# Nanobody substitutions against a TfoX N-terminal domain

The site on this bacterial TfoX N-terminal domain-containing protein posed a mixed chemical problem. Methionines and a loop phenylalanine lay among lysines and arginines, so a binder had to cover greasy surface while accommodating positive charge.

Target sequence: MAYSEDIATHIRQALAHLPDVEEKKMFGGLAFMVNNKMCMTANANRMMCRIDPALHEEALQREGCTTVVMKGREYRGYVYIHADSLKTPADFDYWVSLAVDFNEKIKDA

Starting nanobody: QVQLQESGGGLVQAGGSLRLSCAASGRTISDYDMGWFRQAPGTEREFVAAIEASDGAKYYADSVKGRFTISIDKAKNTVYLQMNSLKPEDTAVYYCAARDAEDLDNFKEYWGQGTQVTVSS

Co-folded model of the target and the binder:
């Protein structure tokens, strides 16, 4: 299995109250699409969150949080949170709230 | 748009090895998450292995972990699947796939035509 079932289960539970959630398998992970936009992913040893880019530097101050880098570029508003920093539901709640809040902001964009 | 061409399939005895190749054209493979999937008759296509564009992290299905290795040769714009200790259950059409790493909202995937692997007992 290409992703952590523990992470995926927590995300699924956290998003269960939302009406427009779709899960899509992707290379190396499971993407949670909300309002047809990628919101969060479960990976093998980390979670990705799409958050308000204005909060990016603040988010990096939390343990286990790093910037998503692709093709040598840093992507503001996209962060990985290492599984070691996701031990309890409260650990997830912080990140879920940021991701859901941003998704709501951009859902009609 | 990337175009993918698999090769290296064939007939092999159980316990044997094969290396599959997926040559990419049109775009450099370093722009993509690259993966291998397989499909046996009467089944859904299943994930085998992937390598992420972002940091080169590699992922494997539990059924192939320790036996299969995904790798990339950037100079040849080619992704490989080294398959060791093959079992009859590995018999399938193997597909190379690419997902644009920058298109995080659309998950557009590009697929090769597939190459047959047959493992005899």
């Amino acid at each position: 299995m290409a992703y952590s079932e523990d992470i995926a289960t927590h995300i699924r539970q956290a998003l269960a109250h939302l009406p427009d959630v779709e899960e899509k398998k992707m290379f190396g992970g499971l993407a949670f699409m909300v309002n047809n936009k990628m919101c969060m992913t479960a990976n093998a040893n980390r979670m990705m969150c799409r958050i308000d880019p204005a909060l990016h530097e603040e988010a990096l101050q939390r343990e286990g949080c790093t910037t998503v880098v692709m093709k040598g570029r840093e992507y503001r508003g996209y962060v990985y949170i290492h599984a070691d920093s996701l031990k309890t539901p409260a650990d997830f709640d912080y990140w879920v709230s940021l991701a859901v809040d941003f998704n709501e902001k951009i859902k009609d964009a | 748009q990337v175009q993918l061409q698999e090769s290296g399939g064939g007939l092999v005895q159980a316990g044997g090895s094969l290396r599959l190749s997926c040559a990419a054209s049109g775009r450099t493979i370093s722009d993509y998450d690259m993966g291998w999937f397989r499909q046996a008759p009467g089944t859904e296509r299943e994930f085998v292995a992937a390598i992420e564009a972002s940091d080169g992290a590699k992922y494997y299905a539990d059924s192939v972990k320790g036996r299969f290795t995904i790798s990339i040769d950037k100079a040849k714009n080619t992704v490989y699947l080294q398959m060791n200790s093959l079992k009859p259950e590995d018999t399938a059409v193997y597909y190379c796939a690419a997902r644009d790493a920058e298109d995080l909202d659309n998950f557009k995937e590009y697929w090769g035509q597939g190459t047959q692997v047959t493992v005899s007992s």

Both chains are numbered sequentially, without an antibody numbering scheme, and every substitution was in the nanobody. All structures and binding effects were computed estimates, and none was measured.

In the starting design, which served as the first lead, binder Asp33, Phe37, Ala50, Ala97 and Arg99 surrounded target Phe27. Binder Phe107 in CDR3 lay on a methionine-rich patch of strands, and acidic residues from all three CDRs paired with target Arg46, Arg50, Lys71 and Arg73.

## Trial 1: S30G and L104T

Adding S30G and L104T was predicted to make little difference to binding. Binder Ser30 in CDR1 had only grazed target Lys71, and glycine made no lasting contact. In CDR3, Thr104 met target Met38, whereas leucine had reached Met70 and Tyr78. Binder Asp105 lost its salt bridge to target Arg50, while binder Ser54 gained a hydrogen bond to target Tyr80. Gains may have offset losses, and the lead stood.

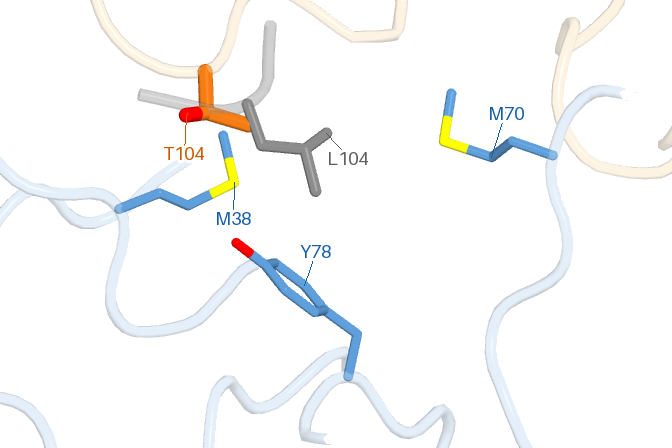
L104T beside target Met38, Met70 and Tyr78, with the old side chain gray, the new one orange and target residues blue. The close-ups each come from a single predicted structure, whose polar contacts are dashed; a bond that most other predictions lack is treated as absent in the text.

## Trial 2: R99H and E102Q

For the R99H/E102Q variant, predicted binding deteriorated, and no reliable complex emerged. In CDR3, Arg99 had rested against target Met26 and Phe27, while Glu102 paired with target Arg73 and touched Tyr75. Glutamine cannot form that salt bridge and histidine has less reach than arginine, so either could have contributed. Neither was kept.

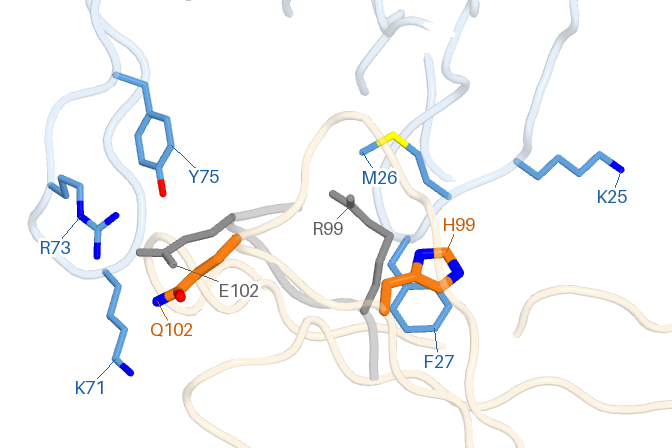
R99H and E102Q near target Met26, Phe27, Arg73 and Tyr75.

## Trial 3: D31N and E109Q

After D31N and E109Q, the modelled grip was about as tight as the current lead's. Asn31 in CDR1 still touched target Lys71 but lacked aspartate's salt bridge. Gln109 in CDR3 packed against target Phe27 and hydrogen-bonded to its backbone, where glutamate had made only glancing contact. The exchange seemed even and was not adopted.

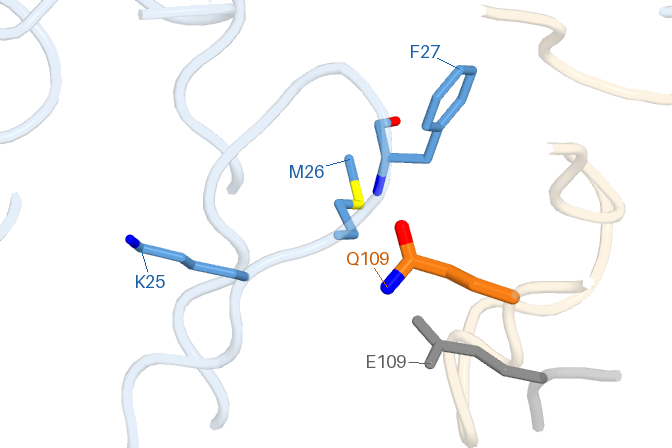
E109Q beside target Lys25, Met26 and Phe27.

## Trial 4: A101S

Adding A101S was expected to leave binding much the same. This CDR3 residue moved from brushing target Met70 to resting on it, while binder Asp31 traded its salt bridge with target Lys71 for a backbone hydrogen bond. Either small side chain apparently fitted, and alanine stayed.

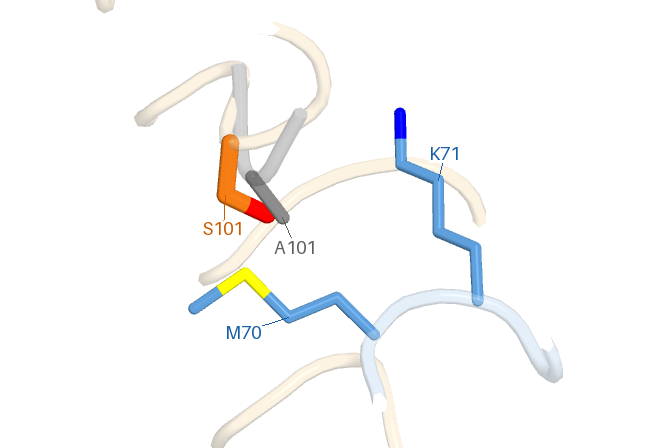
A101S near target Met70 and Lys71.

## Trial 5: D31S, D55K and F107P

For the D31S/D55K/F107P variant, computed binding worsened, with no dependable placement. Binder Asp31 and Asp55 (CDR2) had paired with target Lys71 and Arg46, and binder Phe107 had covered target Lys24, Met26, Ala31, Met33 and Met38. Charge reversal beside an arginine and loss of the aromatic ring were both plausible causes. The variant was dropped.

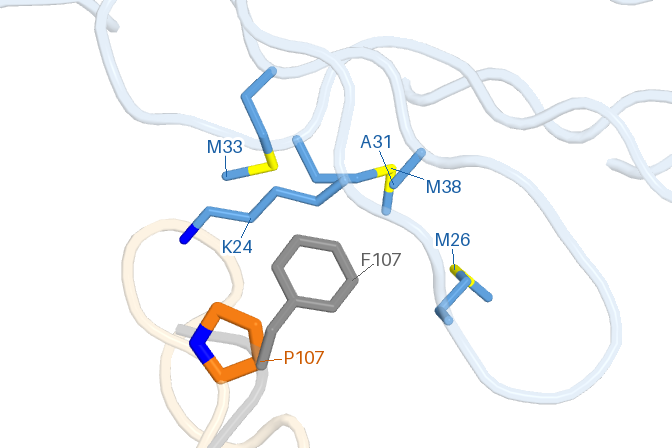
F107P laid onto the earlier design's pose, with target Lys24, Met26, Ala31, Met33 and Met38.

## Trial 6: R99E and F107L

After R99E and F107L, the binder was predicted to hold on more tightly, and this variant became the current lead. Binder Glu99 kept arginine's packing on target Met26 and Phe27 and added a hydrogen bond to the Phe27 backbone. Leu107 retained only target Met26 from phenylalanine's patch. Target Lys71 switched its salt bridge from binder Asp31 to Asp100. An acid plausibly suited this basic surface better than arginine, although the substitutions were not separated.

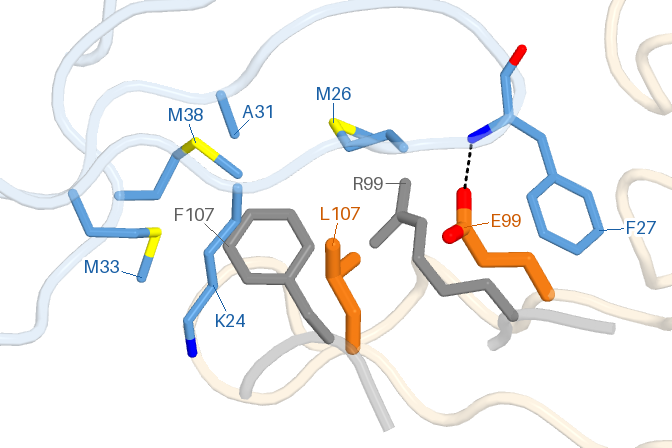
R99E and F107L with target Met26, Phe27, Met33 and Met38.

## Trial 7: D31G and D100P

Adding D31G and D100P was expected to weaken binding greatly, and no credible complex was found. Both aspartates had engaged target Lys71, Asp31 by packing and Asp100, in CDR3, by charge. Proline may also have distorted the loop. The lead was unchanged.

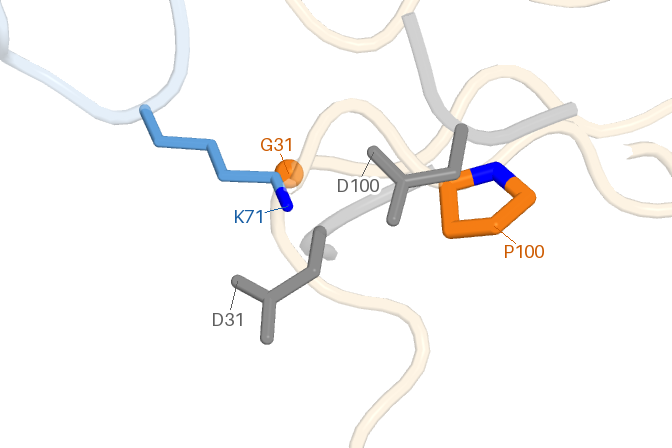
D31G and D100P laid onto the earlier design's pose, beside target Lys71.

## Trial 8: G35Y, A97R and A98I

For the G35Y/A97R/A98I variant, predicted binding deteriorated sharply, leaving the pose uncertain. Binder Ala97, at the base of CDR3, had packed against target Phe27, with binder Gly35 (CDR1) and Ala98 just touching it. The larger side chains probably crowded the ring's space or the nanobody's own core. All were discarded.

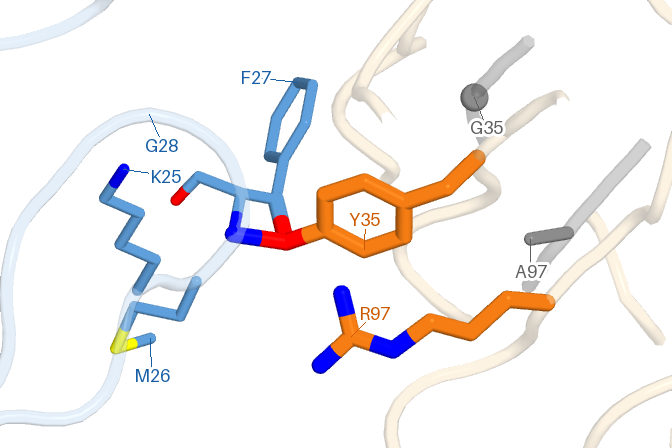
G35Y and A97R around target Met26, Phe27 and Gly28.

## Trial 9: G35Q, E52D and S54R

After G35Q, E52D and S54R, the modelled hold was far looser, and no trustworthy arrangement remained. Binder Gly35 had bordered target Phe27. In CDR2, Glu52 had paired with target Arg46 and Ser54 had skimmed Val69. Crowding, a shorter acid and added positive charge were all possible liabilities, and the lead stood.

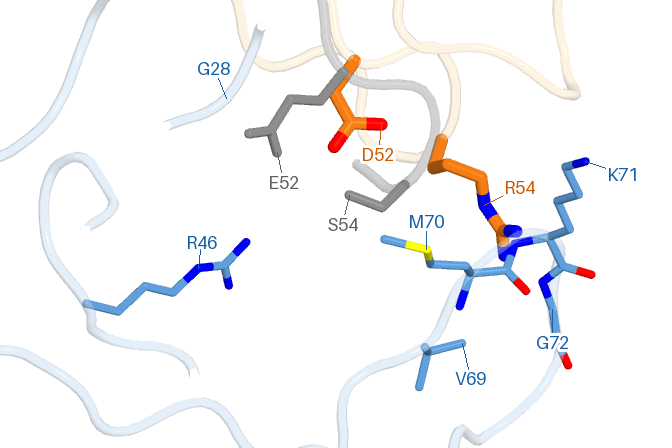
E52D and S54R laid onto the earlier design's pose, near target Arg46, Val69 and Lys71.

## Trial 10: Y59V

Adding Y59V was predicted to make no real difference. In CDR2, valine kept tyrosine's contact with target Ala44 and also touched Ala2, while binder Ser54 gained a hydrogen bond to the target Val69 backbone. These small nonpolar partners seemed not to require a ring. The substitution was not adopted here.

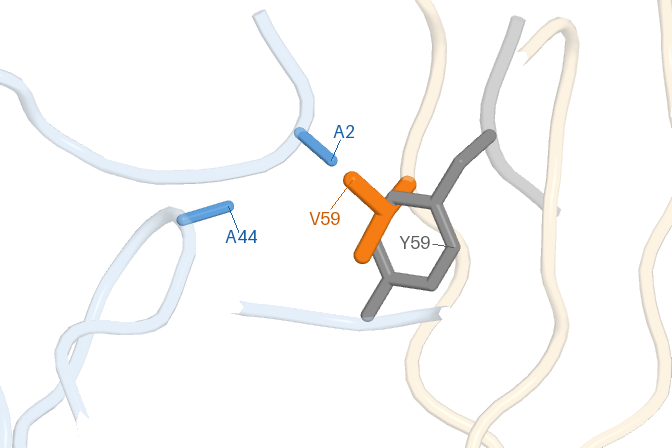
Y59V beside target Ala2 and Ala44.

## Trial 11: A101W, D105I and L107I

For the A101W/D105I/L107I variant, computed binding declined. Binder Trp101 extended alanine's contact with target Met70 to Met26 and Met38, but Ile107 only brushed the patch. Ile105 lost aspartate's packing on target Lys37, its hydrogen bond to the Met38 backbone and its salt bridge to Arg50. The extra nonpolar contact apparently did not cover these losses, and the variant was set aside.

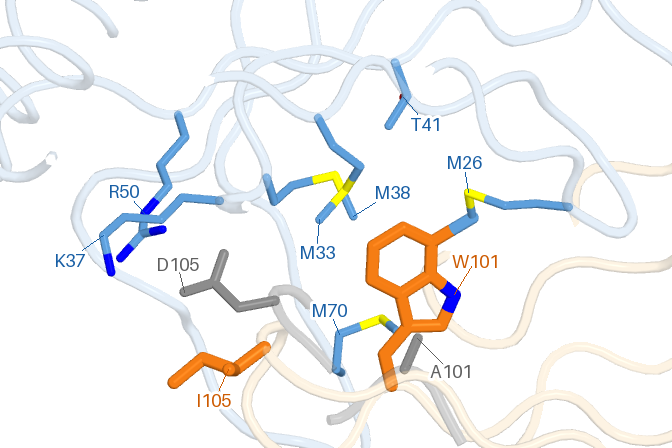
A101W and D105I with target Met26, Lys37, Met38, Arg50 and Met70.

## Trial 12: D105I

After D105I alone, the binder was expected to hold on far more loosely, and it could not be placed reliably. Isoleucine can neither pair with target Arg50 nor hydrogen-bond to the Met38 backbone through its side chain, which suggested that this CDR3 position needed polarity. The accompanying substitutions in trial 11 may have cushioned the loss. Asp105 stayed.

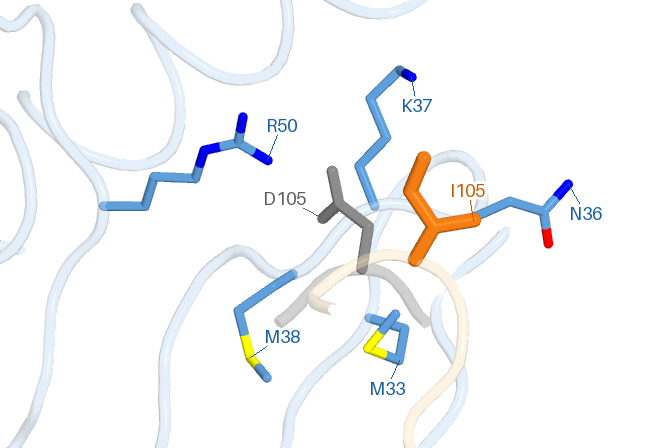
D105I near target Lys37, Met38 and Arg50.

## Trial 13: G35I and A50W

Adding G35I and A50W was predicted to weaken binding. Binder Ile35 packed on target Phe27, which glycine had hardly reached. In CDR2, Trp50 met target Gly28 instead of Phe27, and binder Asp33 also lost contact with that ring. The added bulk probably disturbed the ring's seating, and neither substitution was kept.

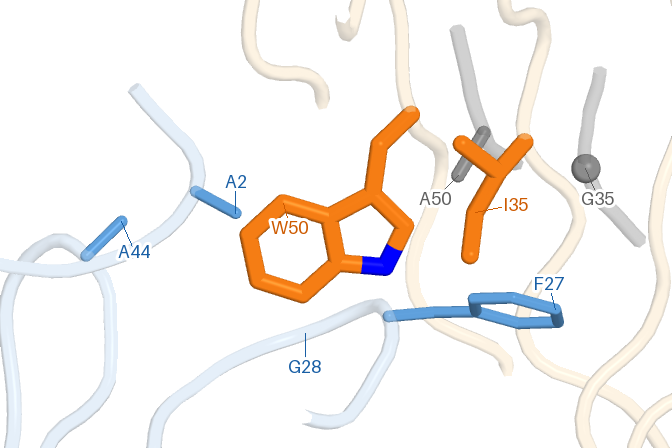
G35I and A50W around target Phe27 and Gly28.

## Trial 14: L107W

For the L107W variant, predicted binding improved greatly, making it the current lead. Binder Leu107 had packed only on target Met26, whereas tryptophan covered Lys24, Met26, Ala31, Met33 and Met38, as the original phenylalanine had. Flexible, polarizable methionines pack well against aromatic rings, so broad coverage by the indole was the likely explanation.

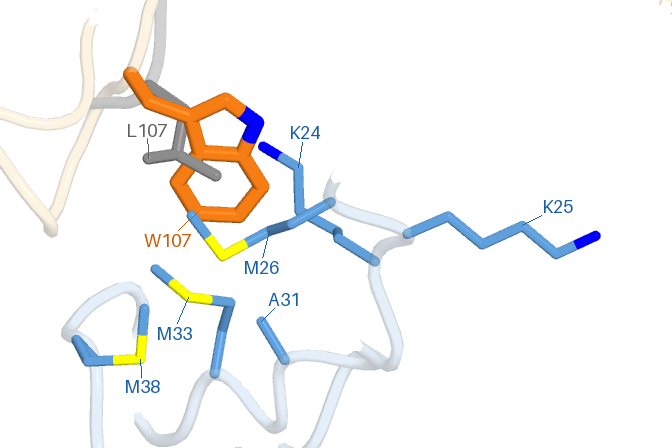
L107W against target Lys24, Met26, Ala31, Met33 and Met38.

## Trial 15: D100E and E109L

After D100E and E109L, the modelled grip was much looser than the current lead's. Binder Glu100 kept its charge but lost the salt bridge to target Lys71, hinting that side-chain length mattered. Leu109 packed on target Phe27 as glutamate had, while binder Glu52 lost its pairing with target Arg46. Both substitutions were dropped.

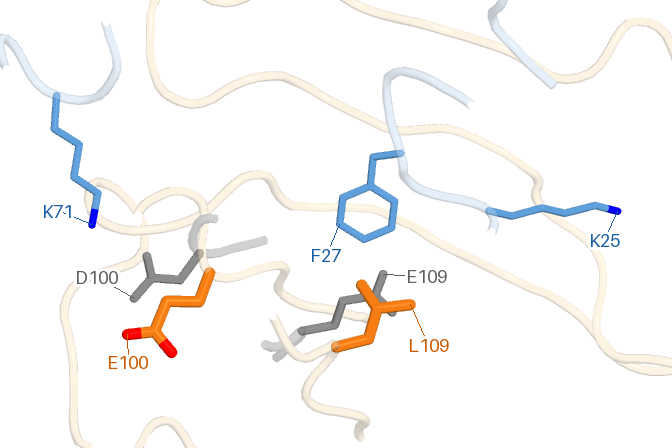
D100E and E109L with target Lys25, Phe27 and Lys71.

## Trial 16: Y59V, A101S and L104T

Adding Y59V, A101S and L104T was expected to tighten binding, and all three entered the current lead. Binder Val59 retained target Ala2 and Ala44, and Ser101 eased away from target Met70. Thr104 gave up leucine's contacts with target Met48, Met70 and Tyr75, but kept Met38 and Tyr78 and hydrogen-bonded to the latter. Binder Ser54 bonded to the target Val69 backbone, and binder Glu102 paired with target Arg73.

Each substitution had appeared in an earlier neutral trial. The new polar contacts may have explained the gain, but none could be credited alone.

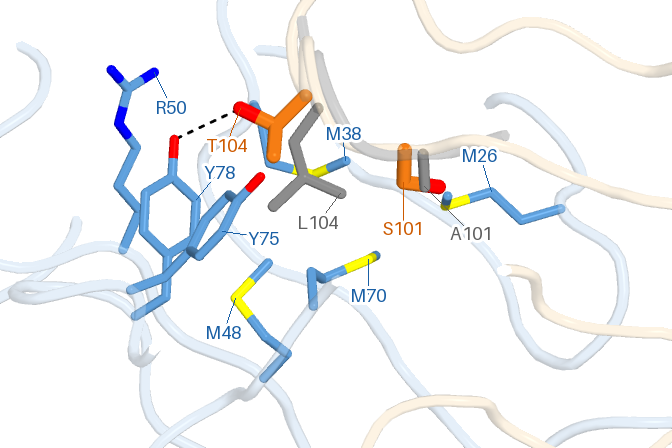
A101S and L104T with target Met26, Met38, Met70 and Tyr78.

## Trial 17: D33I, S54G and E109L

For the D33I/S54G/E109L variant, computed binding fell steeply and the nanobody shifted position. Binder Ile33 in CDR1 packed on target Phe27, which aspartate had only grazed, and Leu109 stayed on that ring. Gly54 lost serine's hydrogen bond to target Val69, and binder Glu52 parted from target Arg46. Losing these polar contacts may have unsettled the pose. The lead stood.

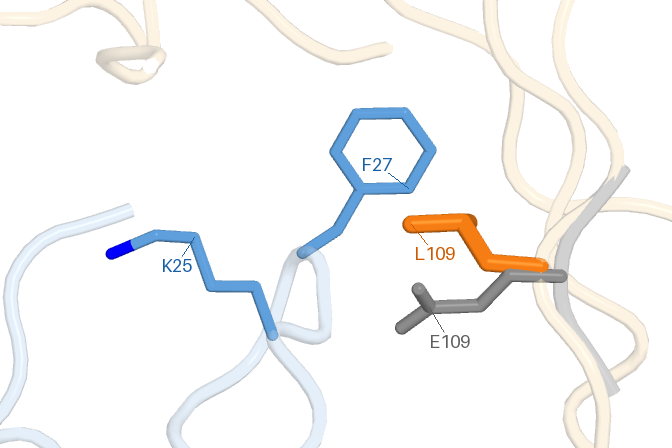
E109L near target Lys25 and Phe27, with the old binder laid onto the new pose.

## Trial 18: G35L, A53G and S54L

After G35L, A53G and S54L, the predicted hold was far looser. Binder Leu35 packed on target Phe27. In CDR2, Gly53 lost alanine's faint contact with target Val69, and Leu54 replaced the hydrogen bond there with packing. Binder Asp55 and Glu102 lost their salt bridges to target Arg46 and Arg73. Packing again seemed a poor replacement for polar contacts, and the variant was discarded.

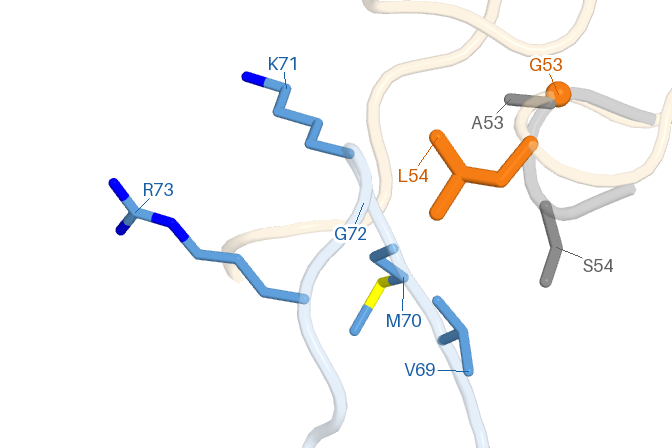
A53G and S54L near target Val69, Met70 and Lys71, with the old binder laid onto the new pose.

## Trial 19: D100S

Adding D100S was predicted to weaken binding greatly. Binder Ser100 made no lasting contact where aspartate had paired with target Lys71, and binder Glu102 lost its bridge to target Arg73. Aspartate probably helped hold CDR3 against this basic loop, and it was retained.

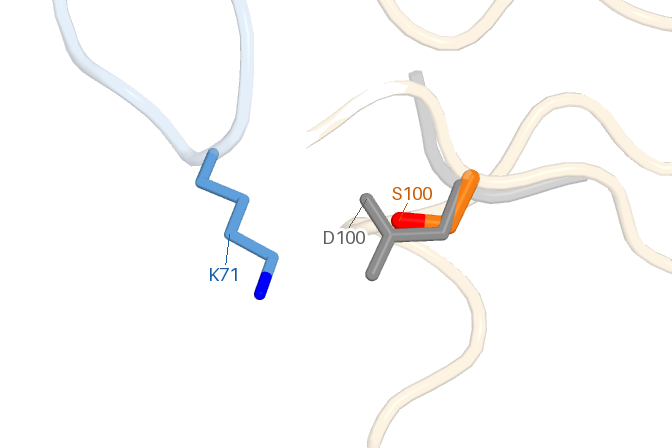
D100S beside target Lys71.

## The final design

The best design came from trial 16 and carried Y59V, R99E, A101S, L104T and F107W relative to the start. Its interface was modelled with confidence, and its predicted binding was far better than the starting nanobody's.

Final nanobody: QVQLQESGGGLVQAGGSLRLSCAASGRTISDYDMGWFRQAPGTEREFVAAIEASDGAKVYADSVKGRFTISIDKAKNTVYLQMNSLKPEDTAVYYCAAEDSEDTDNWKEYWGQGTQVTVSS

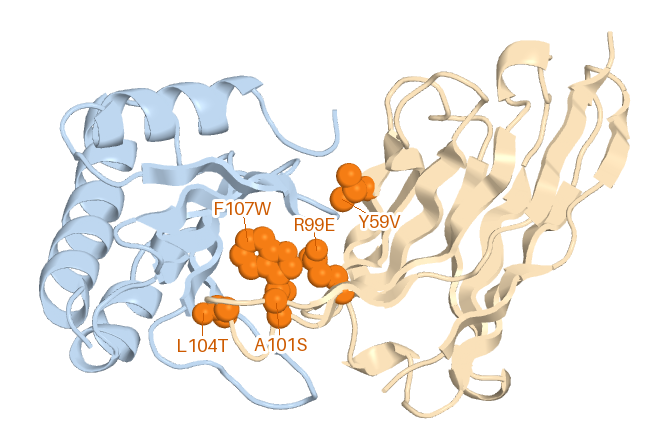
The whole final complex, with the target pale blue, the binder pale orange and side chains that differ from the start as orange spheres.

## What the predictions favored

The predictions favored a large aromatic at binder position 107, with tryptophan covering target Met26, Met33 and Met38. Target Phe27 sat among binder Phe37, Ala97, Glu99, Glu109 and Trp111 and appeared to need room. Every variant that enlarged binder Gly35, Ala50 or Ala97 fared worse, although each carried other substitutions.

Around these nonpolar contacts, the models favored acids. The clearest cases were binder Asp100 facing target Lys71 and binder Asp105 facing target Lys37 and Arg50. Binder Glu52 and Asp55 paired with target Arg46, and binder Glu102 with target Lys71 and Arg73. Small hydroxyl side chains at binder positions 54 and 104 supplied hydrogen bonds to target Val69 and Tyr78, while position 59 accepted valine or tyrosine.

The predictions argued against replacing Asp100 or Asp105 and, less directly, against adding positive charge to CDR2, crowding target Phe27 or trading polar contacts for hydrophobic bulk.